# Working through substitutions in a minibinder against FabZ

The binder covers an exposed strand edge and the neighbouring loops and helix of FabZ, a 3-hydroxyacyl-ACP dehydratase from Paenibacillus. All structures and effects described here come from computation, not experiment.

Target sequence: MNEIYSLLEQRPPFLFLDKLLELEEGVYAKAVKNISMNEPFFSGHFPRQPIMPGALIMEAAAQLCAVVMGRADEQPDKLPVLIKVELMKFLKPVVPGDRLELEARLLSGTPSLAKFSVEGFVEGRKATNGILVFSFI

Starting binder, 77 residues: GSLTVDIEYDEEEGEITVSMEYSPEGDEIEVNPSPKVPPFNPFPLSLAGYIVFVEVDEDGRVVDVRVERLRRPFSHH

Structure prediction before any mutation:
Amino acid sequence: MNEIYSLLEQRPPFLFLDKLLELEEGVYAKAVKNISMNEPFFSGHFPRQPIMPGALIMEAAAQLCAVVMGRADEQPDKLPVLIKVELMKFLKPVVPGDRLELEARLLSGTPSLAKFSVEGFVEGRKATNGILVFSFI
Amino acid sequence: GSLTVDIEYDEEEGEITVSMEYSPEGDEIEVNPSPKVPPFNPFPLSLAGYIVFVEVDEDGRVVDVRVERLRRPFSHH
């Protein structure tokens, strides 16, 4: 059984985590997304130069934050919604052949808000980092 | 809802920094773009059902920033 399937409701093609590397529930997680030339989002971004869109890098990171927050059981009324992105930096392109390693760490949380630091690396070099803030609407 | 978008590009360091915030109140969209973005343009970016596109000319200068709102929100996380 795929471990990520038990932790997230998203499924292919809108599941952007391939493998869970580390998980300390309520604290942090690390995971991997392997970037294939055959990814459907490359057809439009960009025809002459395939680069993973920042929106999808952020979605992958957001899914990892959801893993840190804990497994949804059967209570869809209080699902997290990304409402703020703070100082999100894009330092290097993420391209076909890359193994994107993501880290997410809970910085603070209340019943109504969760704030995470996120980082993404390719071959040990930082590709992205920032802060994601979720509301439970 | 309302959206603020702030884009800063440090061309010397090659670093682009983006901050975005959604508020359920109001209907204003405020965008504070940088004059340029890096060659690997990370846009579009999205938040709370908004998608932000940054259009550039052949020199990498920002010529337009366009924000679209989806008719239906994205799935929950």

The binder's second strand pairs with the target's Ile83 to Phe90, while a binder loop and the fourth strand lie alongside. Each step makes one substitution in the best design so far.

## 1. S19V

Q: Does S19V weaken the predicted interaction with the target?

A: Yes, greatly. Ser19, on the binder's second strand, hydrogen-bonds to the backbone of target Leu87, whereas valine only rests against that residue. Binder Val18 gains a backbone bond to Leu87, but binder Thr17 loses its bond to target Lys89. The serine hydroxyl probably matters.

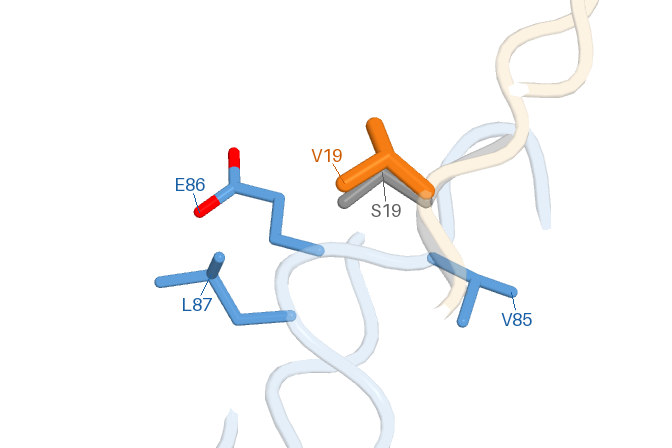
S19V near target Val85, Glu86 and Leu87, with the old side chain gray, the new one orange and the target blue. Only one of the repeated predictions is pictured each time, with dashes for its possible hydrogen bonds; the description keeps to bonds found in a majority of the models.

## 2. L47V

Q: What is the predicted binding consequence of L47V?

A: Essentially unaltered binding. Leu47, on the binder's fourth strand, lies against target Leu82, Ile83 and Lys84. Valine keeps the two hydrophobic partners, which seems sufficient, but with no clear gain leucine stays.

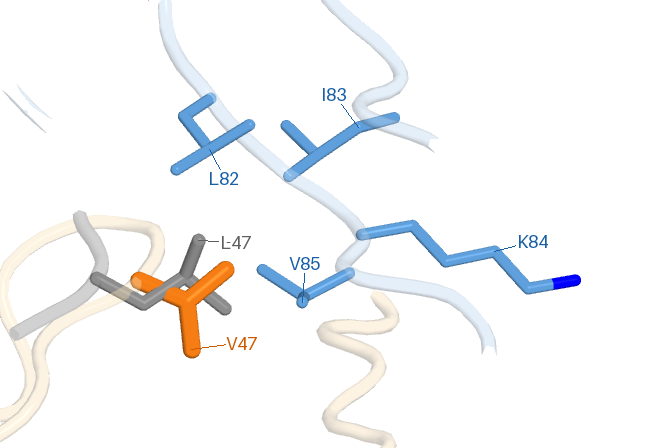
L47V beside target Leu82, Ile83, Lys84 and Val85.

## 3. T17W

Q: How would you describe the predicted impact of T17W on binding?

A: Negative. Tryptophan touches target Leu87 and Lys89, as the binder's Thr17 does, but drops the hydrogen bond to Lys89. Binder Val18 adds contacts with target Leu87 and Phe90, yet the bulky ring apparently suits this strand position less well.

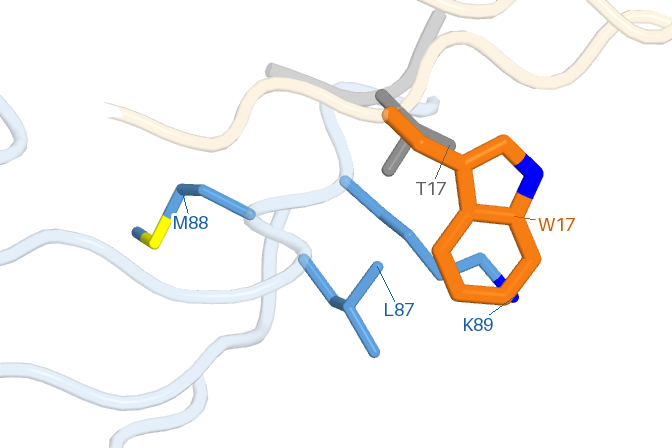
T17W with target Leu87, Met88 and Lys89.

## 4. P44F

Q: How is P44F expected to change binding?

A: It erodes binding severely, leaving no reliable modelled placement. The binder's loop residue Pro44 makes a backbone hydrogen bond with target Ala55. Proline's rigidity may shape the loop for this approach.

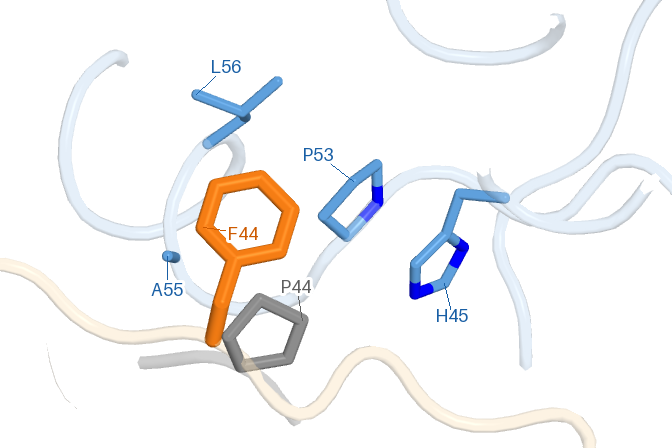
P44F near target His45, Pro53, Ala55 and Leu56.

## 5. M20Y

Q: In which direction does M20Y shift predicted affinity?

A: Sharply downward. Met20, on the binder's second strand, pairs backbones with target Val85 and nestles against it. With tyrosine the complex cannot be modelled confidently, perhaps because a rigid ring cannot fit where flexible methionine does.

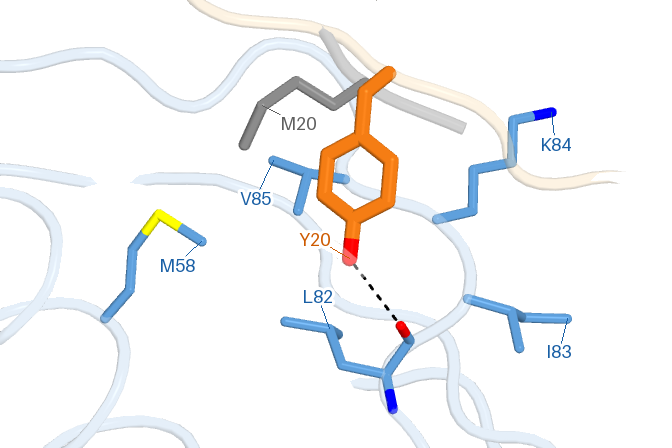
M20Y among target Met58, Leu82, Ile83 and Val85.

## 6. L47W

Q: How does L47W rank against the best design so far in predicted binding?

A: Far below it. The binder's Leu47 contacts with target Leu82, Ile83 and Lys84 give way to an uncertain arrangement. Since valine is tolerated, tryptophan is probably too large.

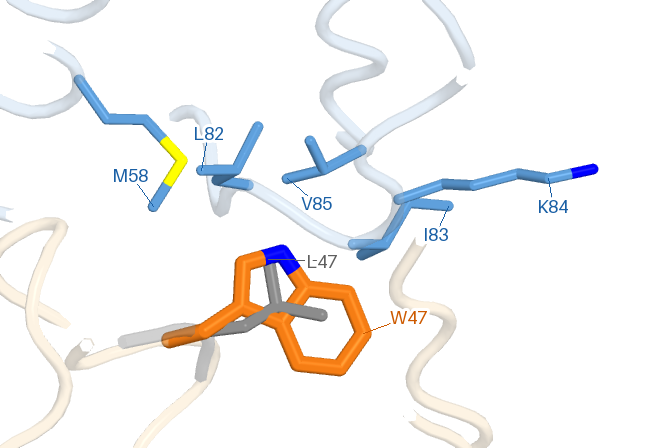
L47W with target Met58 and Leu82 through Val85.

## 7. P44W

Q: Does P44W weaken the modelled interaction?

A: Yes, drastically. As with phenylalanine, no dependable binding geometry emerges to preserve the backbone bond to target Ala55. Either aromatic bulk or the loss of proline could be disturbing the binder's loop.

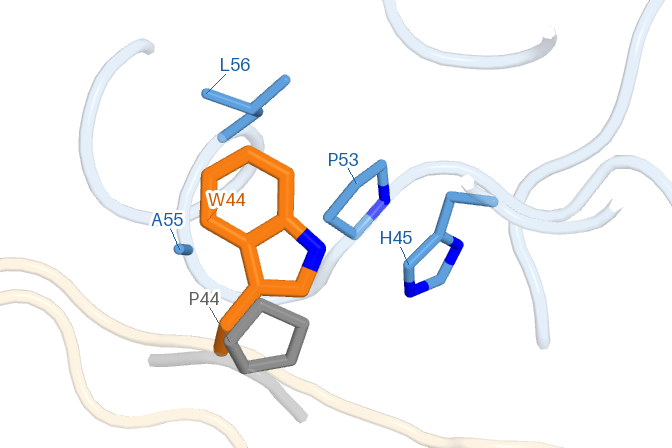
P44W beside target His45, Pro53, Ala55 and Leu56.

## 8. L47K

Q: What does L47K mean for predicted binding?

A: Much reduced binding, with no trustworthy docked position. Lysine would put a positive charge where the binder's leucine meets target Leu82, Ile83 and the like-charged Lys84. This site appears to favor a modest, nonpolar side chain.

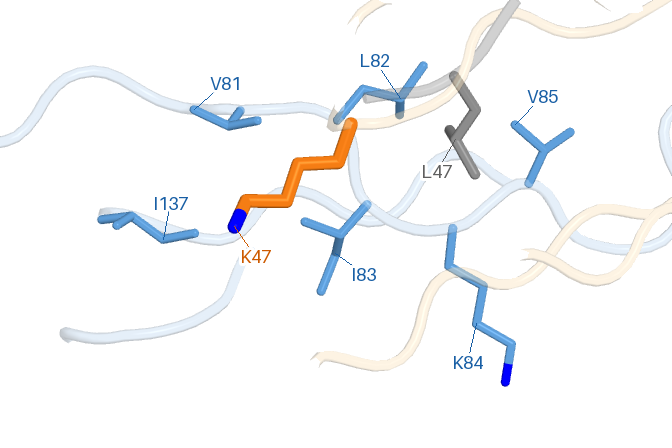
L47K laid onto the earlier design's pose, near target Val81 through Val85 and Ile137.

## 9. L45M

Q: What impact is L45M likely to have on binding?

A: Negligible, most likely. Leu45, on the binder's fourth strand, touches target Gly54 and Phe90. Methionine, similarly hydrophobic and flexible, keeps both and reaches target Met58 without clear benefit, so leucine is retained.

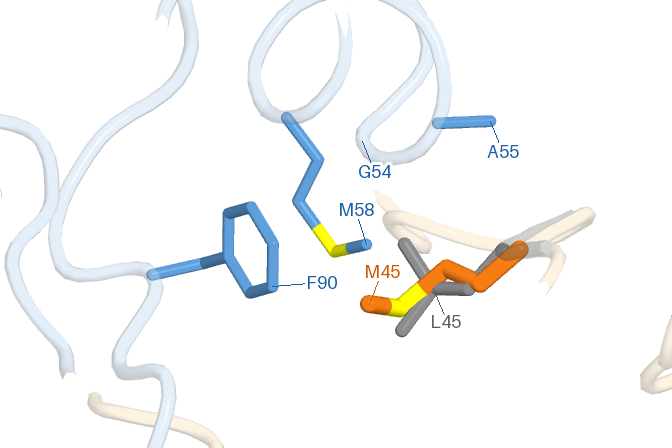
L45M among target Gly54, Ala55, Met58 and Phe90.

## 10. F43L

Q: How does F43L change predicted binding?

A: It erodes binding. Either residue at this binder loop position bonds to target His45 through its backbone. However, binder Phe40 loses target Leu91 and Lys92, and binder Glu15 stops packing against target Lys89, although binder Val18 gains target Phe90. The ring may support the loop indirectly.

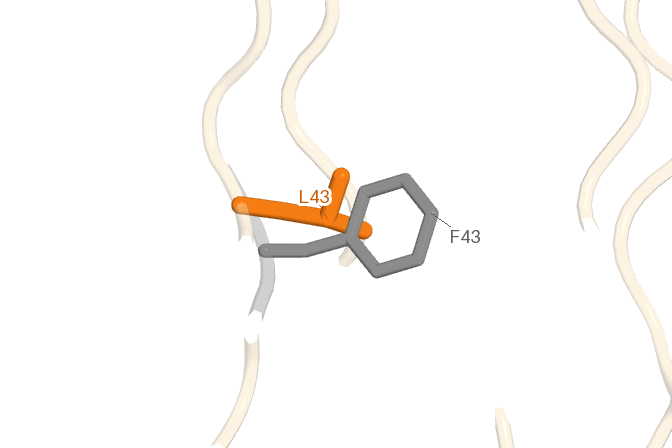
F43L, with no target residue close enough to be drawn.

## 11. E15S

Q: Which way does E15S move predicted affinity?

A: Upward, making this the best design so far. Glu15, on the binder's second strand, touches target Lys89 and Leu91 and forms a salt bridge with the lysine. Serine keeps both contacts, while binder Glu13 takes over the bridge and binder Thr17 lets go of Lys89. The new charge pairing may be more comfortable. E15S is carried forward.

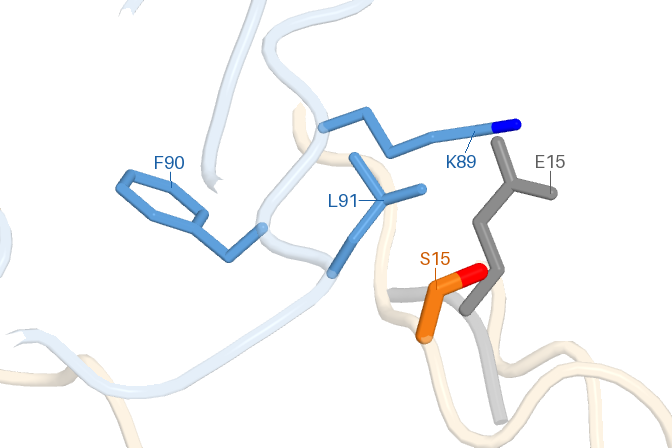
E15S beside target Lys89, Phe90 and Leu91.

## 12. L45F

Q: Where does L45F stand in predicted binding against the best design so far?

A: Far below it. Phenylalanine adds target Ala55 and Met58 to leucine's partners, Gly54 and Phe90, but binder Pro44 loses its backbone bond to Ala55. The ring may push the loop away, so more contact need not mean a better fit.

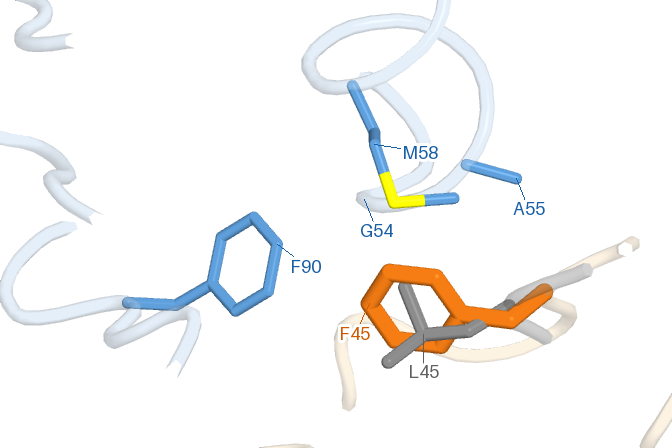
L45F with target Gly54, Ala55, Met58 and Phe90.

## 13. L45Y

Q: Is L45Y predicted to weaken the interaction?

A: Yes, though less than phenylalanine. Tyrosine keeps target Gly54 and Phe90 and adds Met58. Binder Met20 also reaches Met58, and binder Val18 replaces Ile16 against Phe90. Rigid rings seem to crowd this site, but the contacts do not establish why tyrosine costs less.

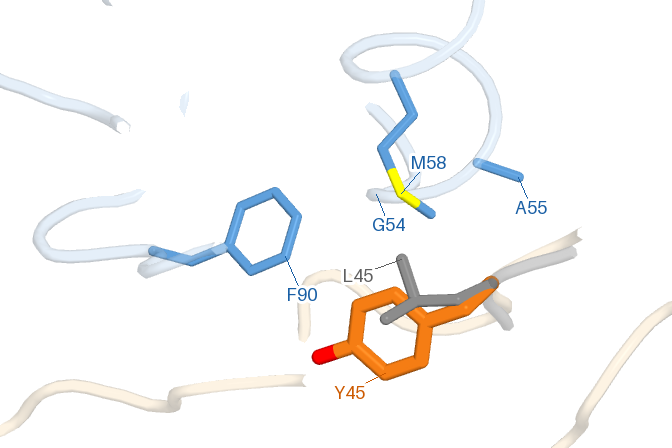
L45Y near target Gly54, Ala55, Met58 and Phe90.

## 14. H77I

Q: What is the expected consequence of H77I for binding?

A: Practically unaltered binding. The binder's terminal His77 has no consistent partner in the best design so far. Isoleucine reaches target Ala62, Ala66 and Pro80, but contacts from a presumably mobile tail may be worth little. Histidine stays.

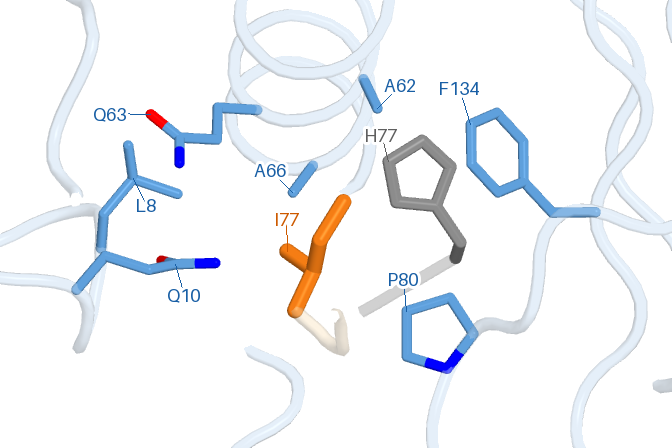
H77I, with the old binder laid onto the new pose, near target Ala62, Ala66 and Pro80.

## 15. F40R

Q: How would you describe the modelled impact of F40R on binding?

A: Strongly negative. The binder's loop residue Phe40 lies against target Phe90, Leu91, Lys92 and Pro93. Arginine yields no convincing complex, plausibly because a charged chain is a poor match for this largely nonpolar patch.

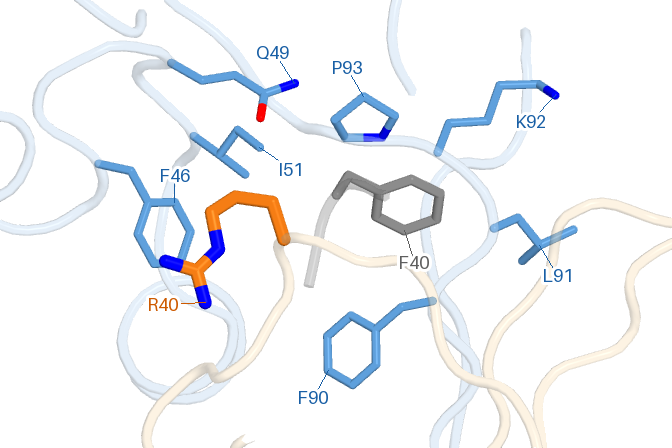
F40R laid onto the earlier design's pose, near target Ile51 and Phe90 through Pro93.

## 16. S75G

Q: How is S75G predicted to change binding?

A: It leaves binding about as it is. Neither serine nor glycine in the binder's tail holds a lasting target contact. Binder Phe40 picks up target Ile51 to no clear advantage, and serine is kept.

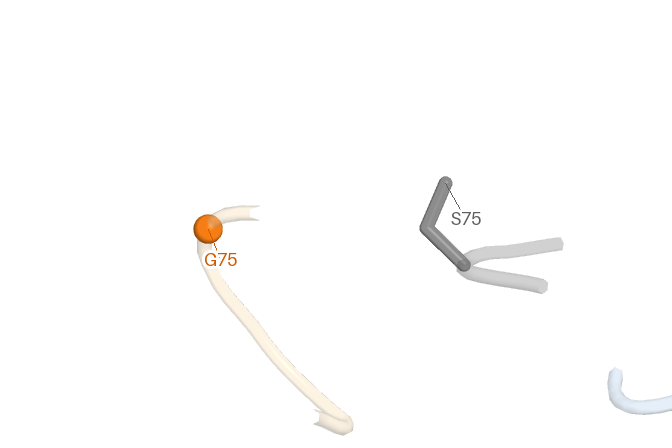
S75G, with the old binder laid onto the new pose and no target residue near enough to be drawn.

## 17. F40M

Q: In which direction is F40M expected to shift affinity?

A: Downward. Of the binder phenylalanine's four partners, methionine keeps only target Pro93, although binder Leu45 gains target Met58. Together with the arginine result, this suggests that the patch needs a broad ring as well as hydrophobicity.

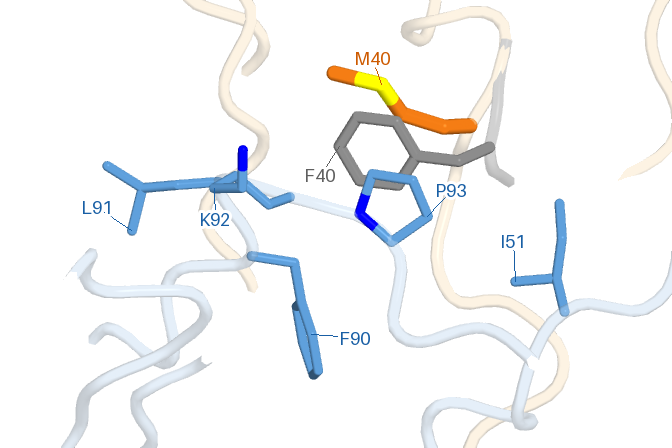
F40M with target Ile51 and Phe90 through Pro93.

## 18. V18I

Q: How does V18I rank in predicted binding against the best design so far?

A: Above it, and V18I is carried forward alongside E15S. Val18, on the binder's second strand, pairs backbones with target Met88. Isoleucine keeps this bond, adds one with target Leu87 and reaches target Phe90, its extra carbon probably filling spare room.

Elsewhere, binder Pro39 meets target Phe46 and Ile51, and binder Pro42 trades its hydrogen bond with target Gly54 for packing. Binder Phe43 loses its bond to target His45, and binder Met20 its packing on target Val85.

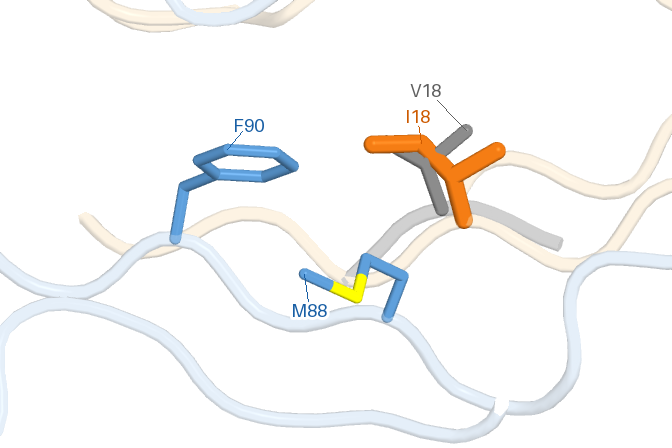
V18I beside target Met88 and Phe90.

## 19. I16V

Q: Does I16V weaken the predicted interaction?

A: Yes. Valine on the binder's second strand keeps isoleucine's backbone bond and packing with target Phe90, but several changes from the previous step reverse. Binder Ile18 loses its bond to target Leu87, and binder Pro39 leaves target Phe46 and Ile51, while some earlier contacts return. The larger isoleucine may steady the more favorable arrangement.

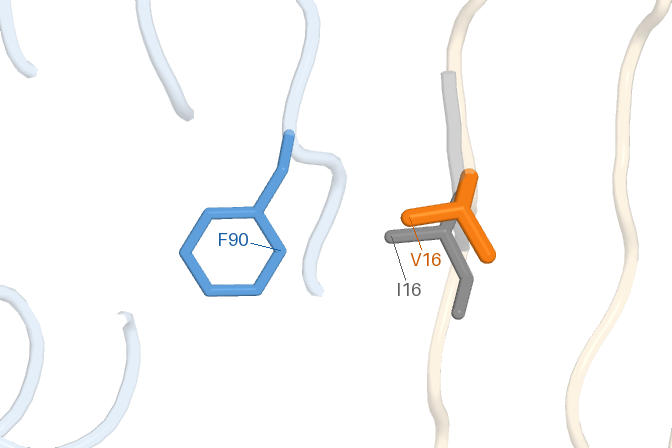
I16V next to target Phe90.

## What this target wants from a binder

The best design overall combines E15S and V18I, and its predicted binding is far better than the starting design's, with a confidently modelled interface.

Final sequence: GSLTVDIEYDEEEGSITISMEYSPEGDEIEVNPSPKVPPFNPFPLSLAGYIVFVEVDEDGRVVDVRVERLRRPFSHH

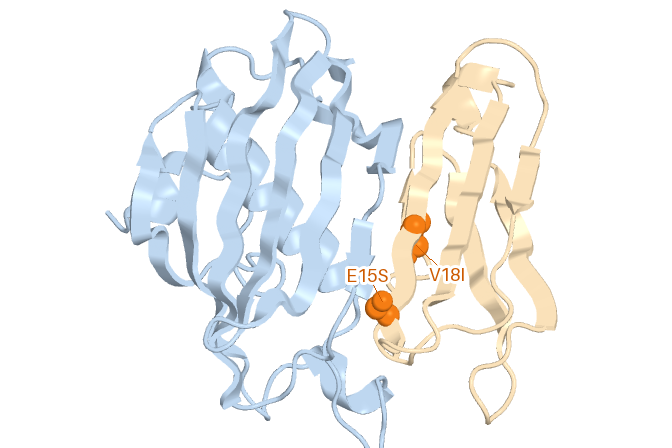
The final complex, with the target pale blue, the binder pale orange and side chains that differ from the start as orange spheres.

The predictions favor a binder strand whose positions 16, 18, 20 and 22 pair backbones with the target's edge from Phe90 to Ile83. Along that binder strand, they favor isoleucines at 16 and 18 against target Phe90, a serine at 19 bonding to target Leu87, and methionine over tyrosine at 20. Serine is preferred to glutamate at binder position 15, with binder Glu13 and Glu21 meeting target Lys89 and Lys84.

In the binder's loop, the models favor phenylalanine at 40 against target Phe90 to Pro93, phenylalanine at 43 and proline at 44. Binder positions 45 and 47 suit moderate, nonaromatic hydrophobic side chains. The predictions disfavor aromatic replacements at binder positions 17, 20, 44, 45 and 47 and positive charge at 40 and 47, while the tail substitutions tried make little difference.